# Fitting a minibinder to a bacterial SWIM-type domain protein

The surface this binder covers runs from a helix near the target's N-terminus, studded with greasy side chains, across the edge of some strands to a loop leading into another helix. Charged residues lie around it. The target is a bacterial SWIM-type domain-containing protein, and the binder is a four-helix design of 67 residues.

Nothing here was tested in a lab: the structures and all effects on binding are a model's predictions.

Target sequence: MDQDALRKFYRDMNERYCLFEKGVLSGQCSCSQSEKFYLAEREGVHCRSARGQHLCETLLTLLRQQARFTLKYANQTSALPHAKAMRIQIGGLQGLFMLLNAGEELPAVVQDVYALLESAVNTFESLDQLPFQEIIKQVAAYKGRNRRSGS

Starting binder: SEKLDMAKTLYRLIVKEYGGVKDKDMQDLLAEIGSYDLNNMDDVNKFFMSIFSFFEIEDLLELLDAQ

The two are predicted to dock like this:
Amino acid sequence: MDQDALRKFYRDMNERYCLFEKGVLSGQCSCSQSEKFYLAEREGVHCRSARGQHLCETLLTLLRQQARFTLKYANQTSALPHAKAMRIQIGGLQGLFMLLNAGEELPAVVQDVYALLESAVNTFESLDQLPFQEIIKQVAAYKGRNRRSGS
Amino acid sequence: SEKLDMAKTLYRLIVKEYGGVKDKDMQDLLAEIGSYDLNNMDDVNKFFMSIFSFFEIEDLLELLDAQ
Repeated sequence: MDQDALRKFYRDMNERYCLFEKGVLSGQCSCSQSEKFYLAEREGVHCRSARGQHLCETLLTLLRQQARFTLKYANQTSALPHAKAMRIQIGGLQGLFMLLNAGEELPAVVQDVYALLESAVNTFESLDQLPFQEIIKQVAAYKGRNRRSGS
Repeated sequence: SEKLDMAKTLYRLIVKEYGGVKDKDMQDLLAEIGSYDLNNMDDVNKFFMSIFSFFEIEDLLELLDAQ
């Protein structure tokens, strides 16, 4: 029951939380439904759309499931959870962008996550019908856009 | 209550798992959450804001499951 309690606290405190907050704040993606806020000098991102938040949660759940096998075999998983999270989140968005925009260069910023997910649903009828094998290639290929030498 | 108890548990598990990690972002998080009084609900709420911003909920769930 500890897991249920933690999920409840997360939802209670982040009812409007953006699941791609780190990507938005780091400039790796943007979203038409995002709303920035400050609390105690900490910048955060809310989502203005319950539908958008649900689509993002669904996508990330599926990406984590599909990537679990590939990332374990490739031994590519960072020891640090925040680096792994960025690989899944941004690599996943990049993979989805390339899938829906064949022939286009991968942009520095994946623009408007909400519109991208709506386009994905319109093209494939639902997120669970996405060709994840193609998307996971980009998750595996993800390179941190602004990797600093943190010695 | 339950929220305070969860915060204390997660703090202990995060420090146990990541306390020796050299990563600057992780060390900054540890310093921030270590400054909170987890007997104070306002600080407990700040604690959860900080860790939900830094971690995905699945990472926190894995910490709980692995104890």

At each step, a script mutates the best design so far, and the variant is compared with that design.

## The strand edge and the loop around target Pro81

Step 1 is D25E+M49W, and the predicted interaction gains strength over the starting design. Binder Asp25, in helix 2, only grazes target His82, while the longer glutamate rests against it and forms a hydrogen bond. In helix 3, Trp49 takes over the methionine's place against target Met13, Phe37 and Leu39, offering that greasy patch a broad ring. Either change could be responsible, and both carry forward.

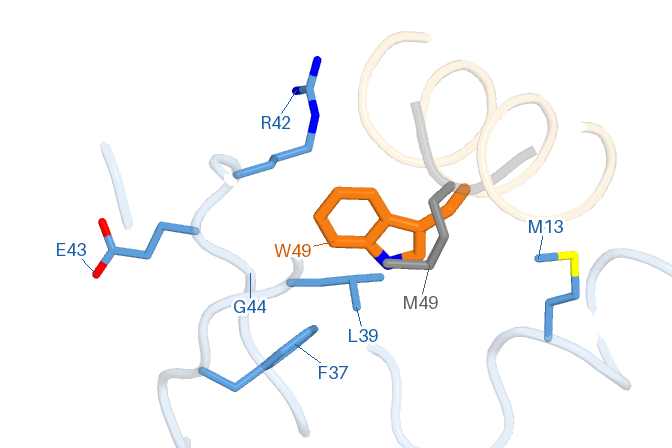
M49W near target Met13, Phe37, Leu39 and Arg42, with the old side chain gray, the new one orange and target residues blue. Dashes in these pictures mark polar contacts in a single prediction; the description keeps to bonds found in a majority of the models.

Step 2 is Y18R, and my read is a large loss in predicted affinity. Binder Tyr18, in helix 1, lies against target Pro81. Arginine instead reaches target Ser78 and hydrogen-bonds to its backbone. Aromatic rings pair well with proline, and the new bond seems a poor substitute. Tyr18 stays.

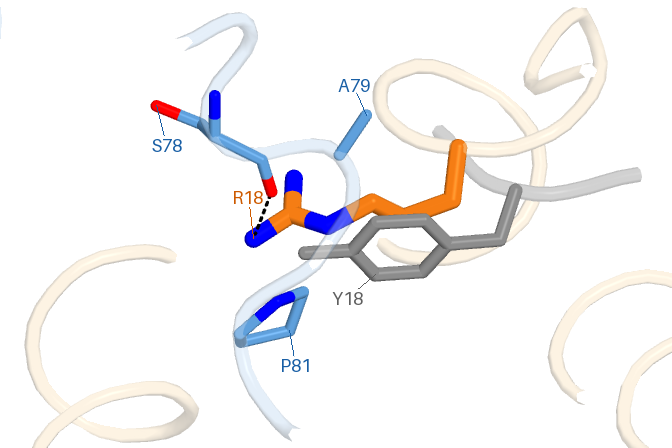
Y18R beside target Ser78, Ala79 and Pro81.

After step 3, V21L, the binder is expected to bind as before. Binder Val21, in the loop after helix 1, nestles against target Leu80, whereas leucine only skims Ala79 and Leu80. Elsewhere, binder Glu56 gains a salt bridge to target Lys22 and binder Asp59 leaves Pro81. The changes may cancel, and valine is kept.

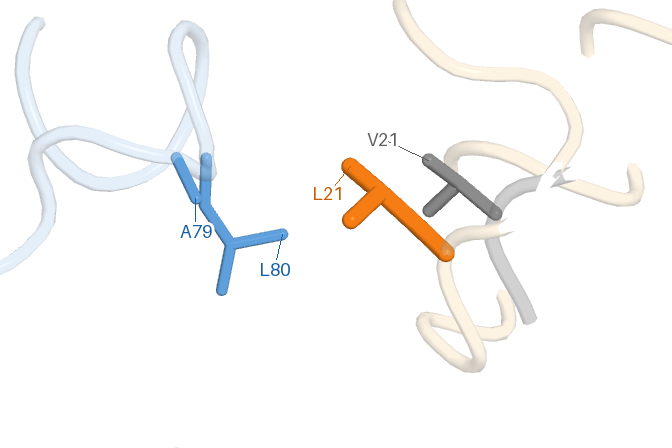
V21L beside target Ala79 and Leu80.

Step 4, M26R+F54M, is predicted to weaken the interaction greatly. Binder Met26, in helix 2, covers target Pro81 and His82, and binder Phe54, in helix 3, also meets His82. The model cannot place the variant reliably, so there are no new contacts to read. Adding a charge and removing a ring could each disturb this cluster. Both are dropped.

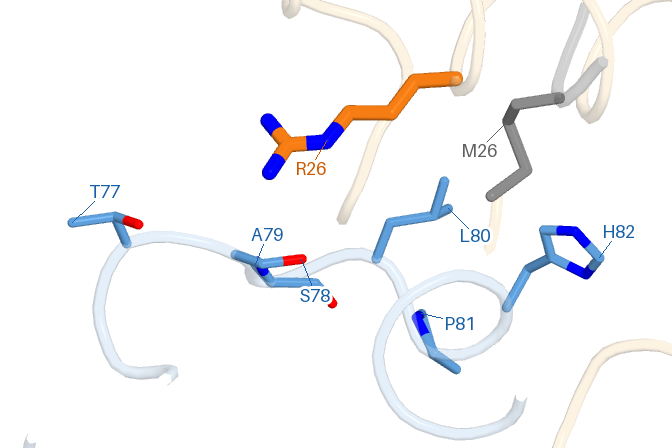
M26R by the target stretch from Thr77 to His82.

For step 5, F54T, I expect a loss in affinity. Threonine still touches target His82, but with much less surface than phenylalanine offers. Binder Trp49 picks up target Tyr17 and Glu21, while binder Glu56 loses its hydrogen bond to target Gln89 and Asp59 leaves Pro81. The larger ring may help seat this region, and it stays.

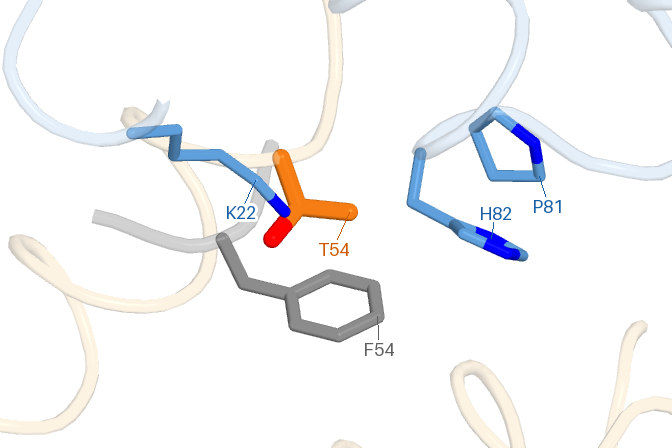
F54T with target Lys22, Pro81 and His82.

## The target's N-terminal helix

With step 6, E2Q, predicted binding is essentially unchanged. Binder Glu2, at the start of helix 1, leans on target Phe9, and glutamine merely brushes target Ala5. Neither the charge nor this peripheral contact appears to matter much. Glu2 remains.

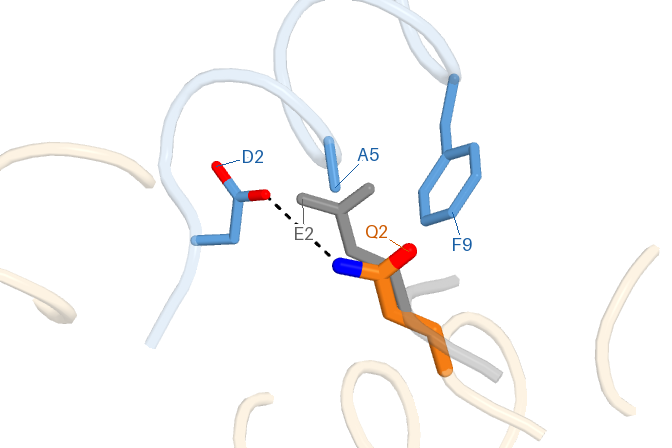
E2Q near target Asp2, Ala5 and Phe9.

Step 7 is F48M+L61A, and the modelled interaction is far stronger than that of the best design so far. In helix 3, binder Phe48 contacts target Phe9 and Met13, while methionine keeps only Phe9. In helix 4, binder Leu61 contacts target Gln3, Leu6 and Arg7, while alanine keeps only Gln3.

The neighbors rearrange too. Binder Lys3 forms a salt bridge with target Asp12, binder Val44 reaches Phe9, and binder Met6 moves from Phe9 to Ala5, though Glu56 loses its salt bridge to target Arg64. Less bulk may let the helices settle together more comfortably, but the credit cannot be split. Both mutations carry forward.

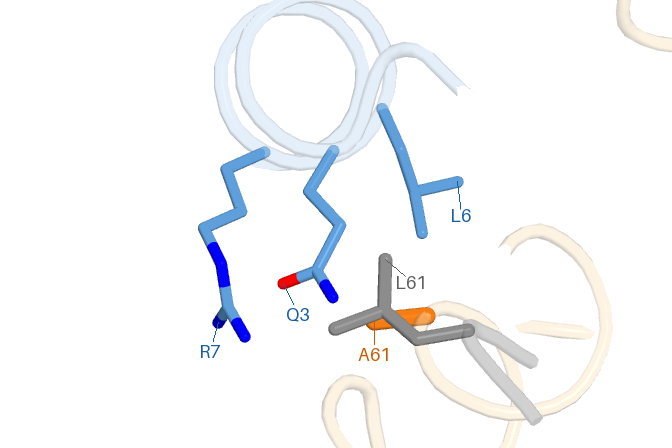
L61A facing target Gln3, Leu6 and Arg7.

## Around target His82 and Arg42

My read on step 8, D23I+F54Q, is that predicted affinity falls steeply. Binder Asp23, in the loop before helix 2, touches target Leu80 and hydrogen-bonds to His82. Isoleucine keeps the Leu80 contact but has no polar group for the bond. Gln54 gives up the phenylalanine's hold on His82 and just grazes target Arg42, and binder Glu25 lets go of His82 as well. Deserting that histidine plausibly explains the drop. Neither mutation is kept.

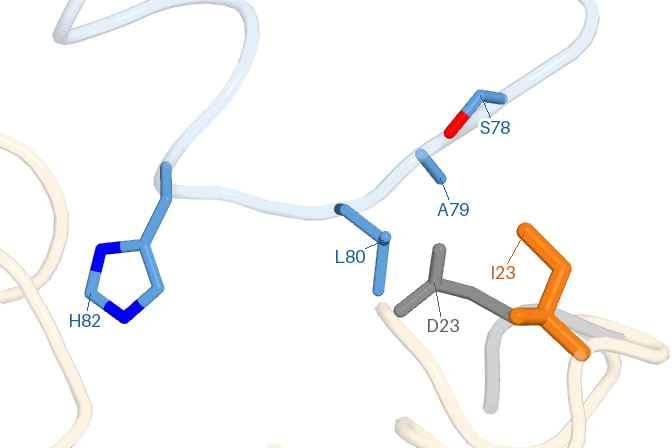
D23I near target Ser78, Ala79, Leu80 and His82.

Step 9, S50T, is expected to leave binding about where it was. Both serine and threonine at this helix 3 position hydrogen-bond to target Arg42. The added methyl brings some packing against the arginine, while binder Glu25 loses some against His82. Either small hydroxyl side chain seems adequate, and Ser50 stays.

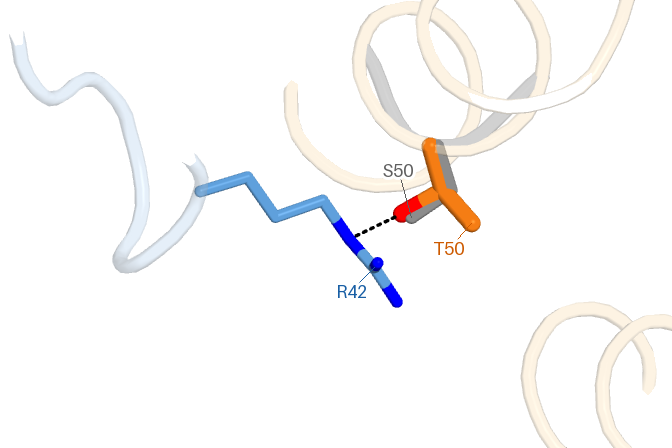
S50T beside target Arg42.

## Helix 4 and the turn leading into it

In step 10, K46E+L64K, the interaction is predicted to lose much of its strength. Binder Lys46, in helix 3, has only a glancing contact with target Ala40. Binder Leu64, in helix 4, sits against target Met1 and Leu6. Neither replacement holds a lasting contact, and binder Asp23 and Glu25 lose their hydrogen bonds to His82. Putting a charge where leucine met greasy partners is my main suspect, though the charge reversal at 46 may contribute. Both are discarded.

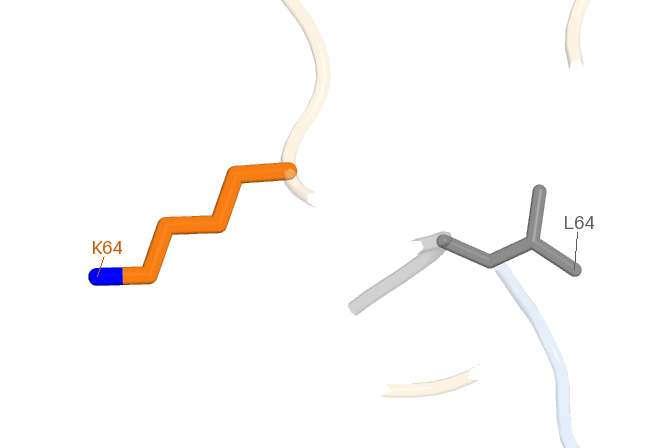
L64K, with the old binder laid onto the new pose and no target residue near enough to draw.

Step 11 is F54P+D65K, which is expected to cost a great deal of affinity. Binder Phe54 had been against target His82, and binder Asp65, in helix 4, had been touching and hydrogen-bonding to target Gln3. No trustworthy pose emerges for the variant. Proline removes the ring and could distort the end of helix 3, but the lysine's share is unknown. Neither carries forward.

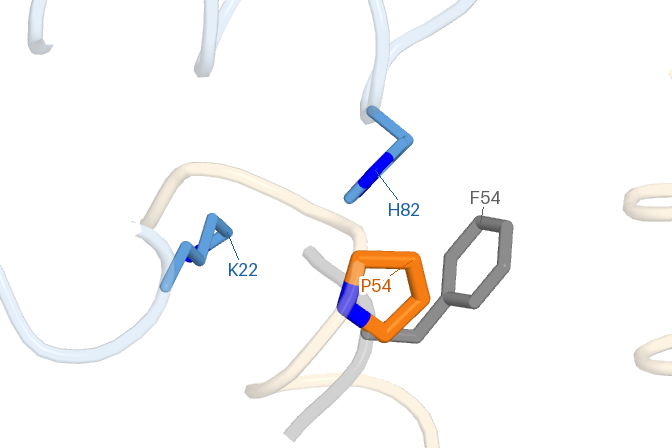
F54P near target Lys22 and His82.

## The binder's loops and helix 2

After step 12, V21F+F55W, the binder is predicted to hold on more loosely. Binder Phe21 still meets target Leu80, as valine did. In the turn after helix 3, Trp55 keeps the phenylalanine's contact with target Pro81 but lacks its backbone hydrogen bond to target Lys22. Binder Asp23 also loses its bond to His82. The bigger rings may push these loops out of position, and both are set aside.

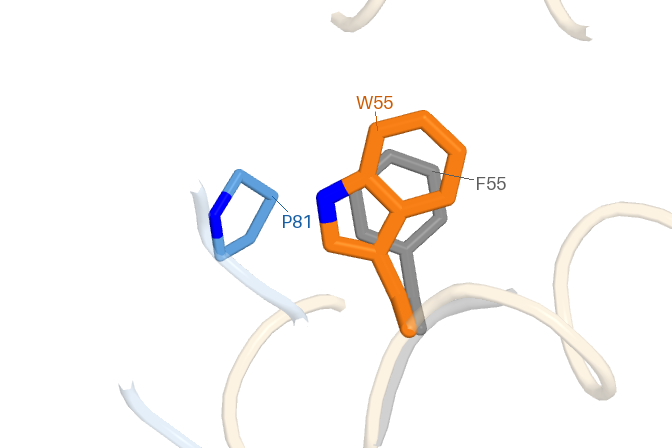
F55W against target Pro81.

Step 13, M26G, weakens the computed interaction. Binder Met26 covers target Pro81, but glycine has no side chain and scarcely reaches Leu80. Nearby, binder Asp23 loses both Leu80 and His82, and farther off the Lys3 salt bridge to target Asp12 disappears. Glycine probably leaves a gap and may loosen helix 2. Met26 stays.

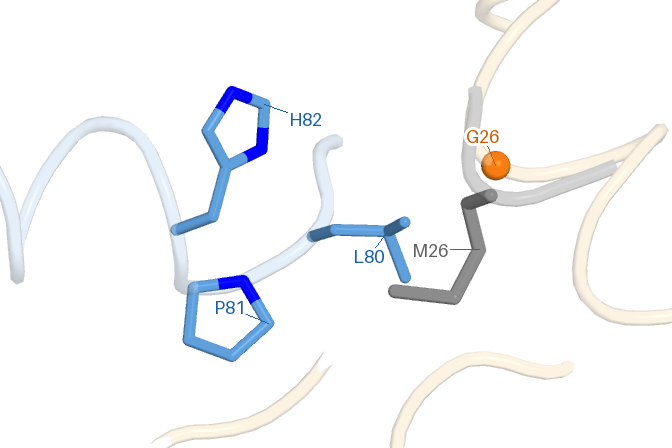
M26G near target Leu80, Pro81 and His82.

## Across target Met13, Leu6 and Pro81

For step 14, W49F, I expect a large loss in affinity. In the best design so far, binder Trp49 spans target Met13, Asn14, Phe37, Leu39, Arg42 and Gly44, and hydrogen-bonds to the Leu39 backbone. Phenylalanine keeps the greasy partners and Arg42 but loses Asn14, Gly44 and the bond. Salt bridges to target Asp12 and Lys22 also go. This lone mutation suggests the site rewards tryptophan's larger ring and its NH donor. Trp49 stays.

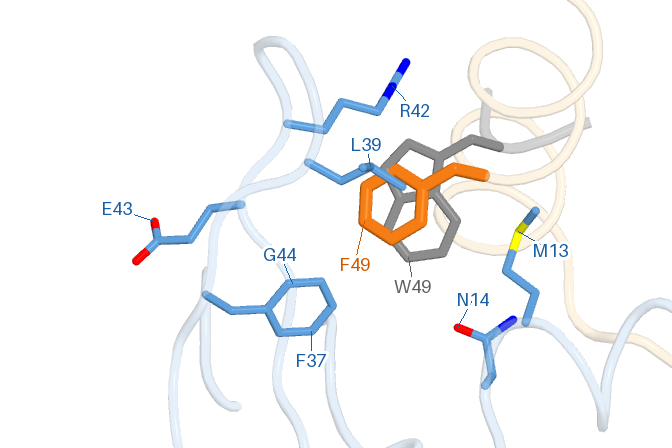
W49F among target Met13, Asn14, Phe37, Leu39, Arg42 and Gly44.

After step 15, L10M, the binder is predicted to bind more tightly. Binder Leu10, in helix 1, hardly reaches target Leu6, while methionine settles against it. The longer, unbranched side chain probably closes a small gap while staying hydrophobic. Met10 carries forward.

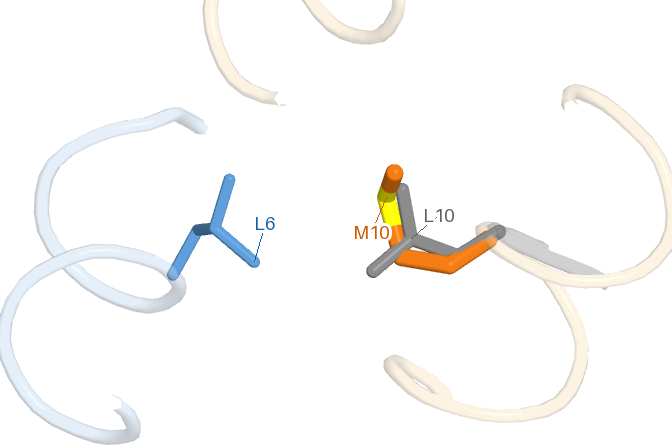
L10M facing target Leu6.

Step 16 is F55H+E62L, and the predicted interaction is far weaker. Binder His55 only brushes target Pro81 and lacks the backbone bond to Lys22 that Phe55 made. Its neighbor Glu56 loses its salt bridge to the same lysine. Position 62, in helix 4, has no persistent target contact as either residue. That points toward the smaller, more polar ring at 55, although an indirect effect of Leu62 is possible. Both are dropped.

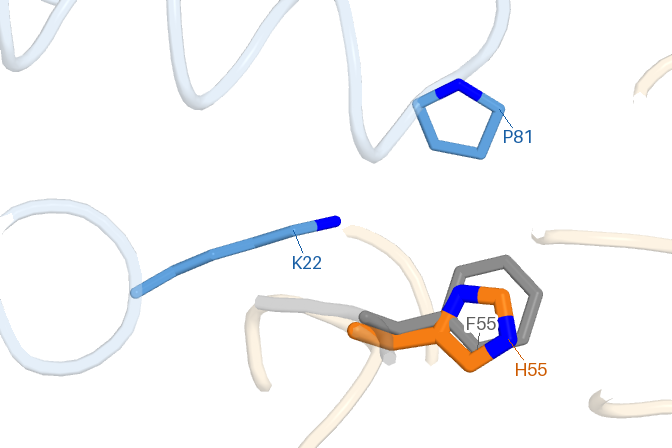
F55H near target Lys22 and Pro81.

## The whole interface

The best design overall comes from step 15 and carries L10M+D25E+F48M+M49W+L61A. Its modelled interface is confident, and it is predicted to bind far better than the starting design.

Final binder: SEKLDMAKTMYRLIVKEYGGVKDKEMQDLLAEIGSYDLNNMDDVNKFMWSIFSFFEIEDLAELLDAQ

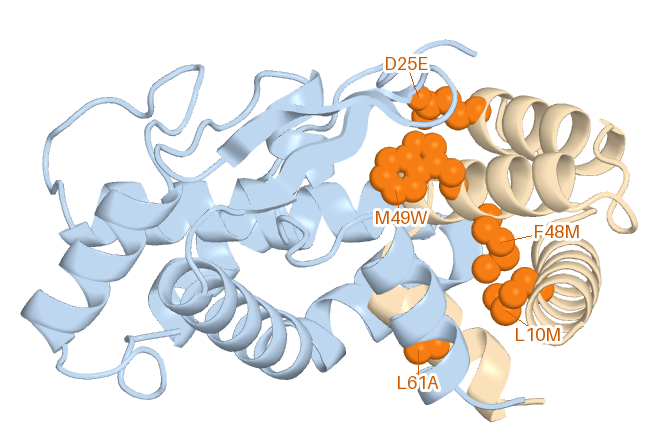
The final complex, with the target pale blue, the binder pale orange and side chains that differ from the start as orange spheres.

## What this target wants

At the strand edge, the predictions favor tryptophan at binder position 49, covering target Met13, Phe37 and Leu39 while bonding to the backbone. Serine or threonine at 50 serves target Arg42.

Along the target's N-terminal helix, they favor hydrophobic side chains that fit without crowding: Met10 against target Leu6, and Met48 with Ala61, a pair tested only together. Binder Phe52 and Ile57, never varied, and Leu64 complete this face.

Around target Pro81 and His82, they favor binder Tyr18, Met26, Phe54 and Phe55 for packing, with Asp23 and Glu25 supplying hydrogen bonds. Valine or leucine suits position 21.

They argue against shrinking 26, 49 or 54, or trading the ring at 18 for arginine. With less certainty, since these changes came in pairs, they also discourage a charge at 26 or 64, a greasy residue at 23, and other rings at 55.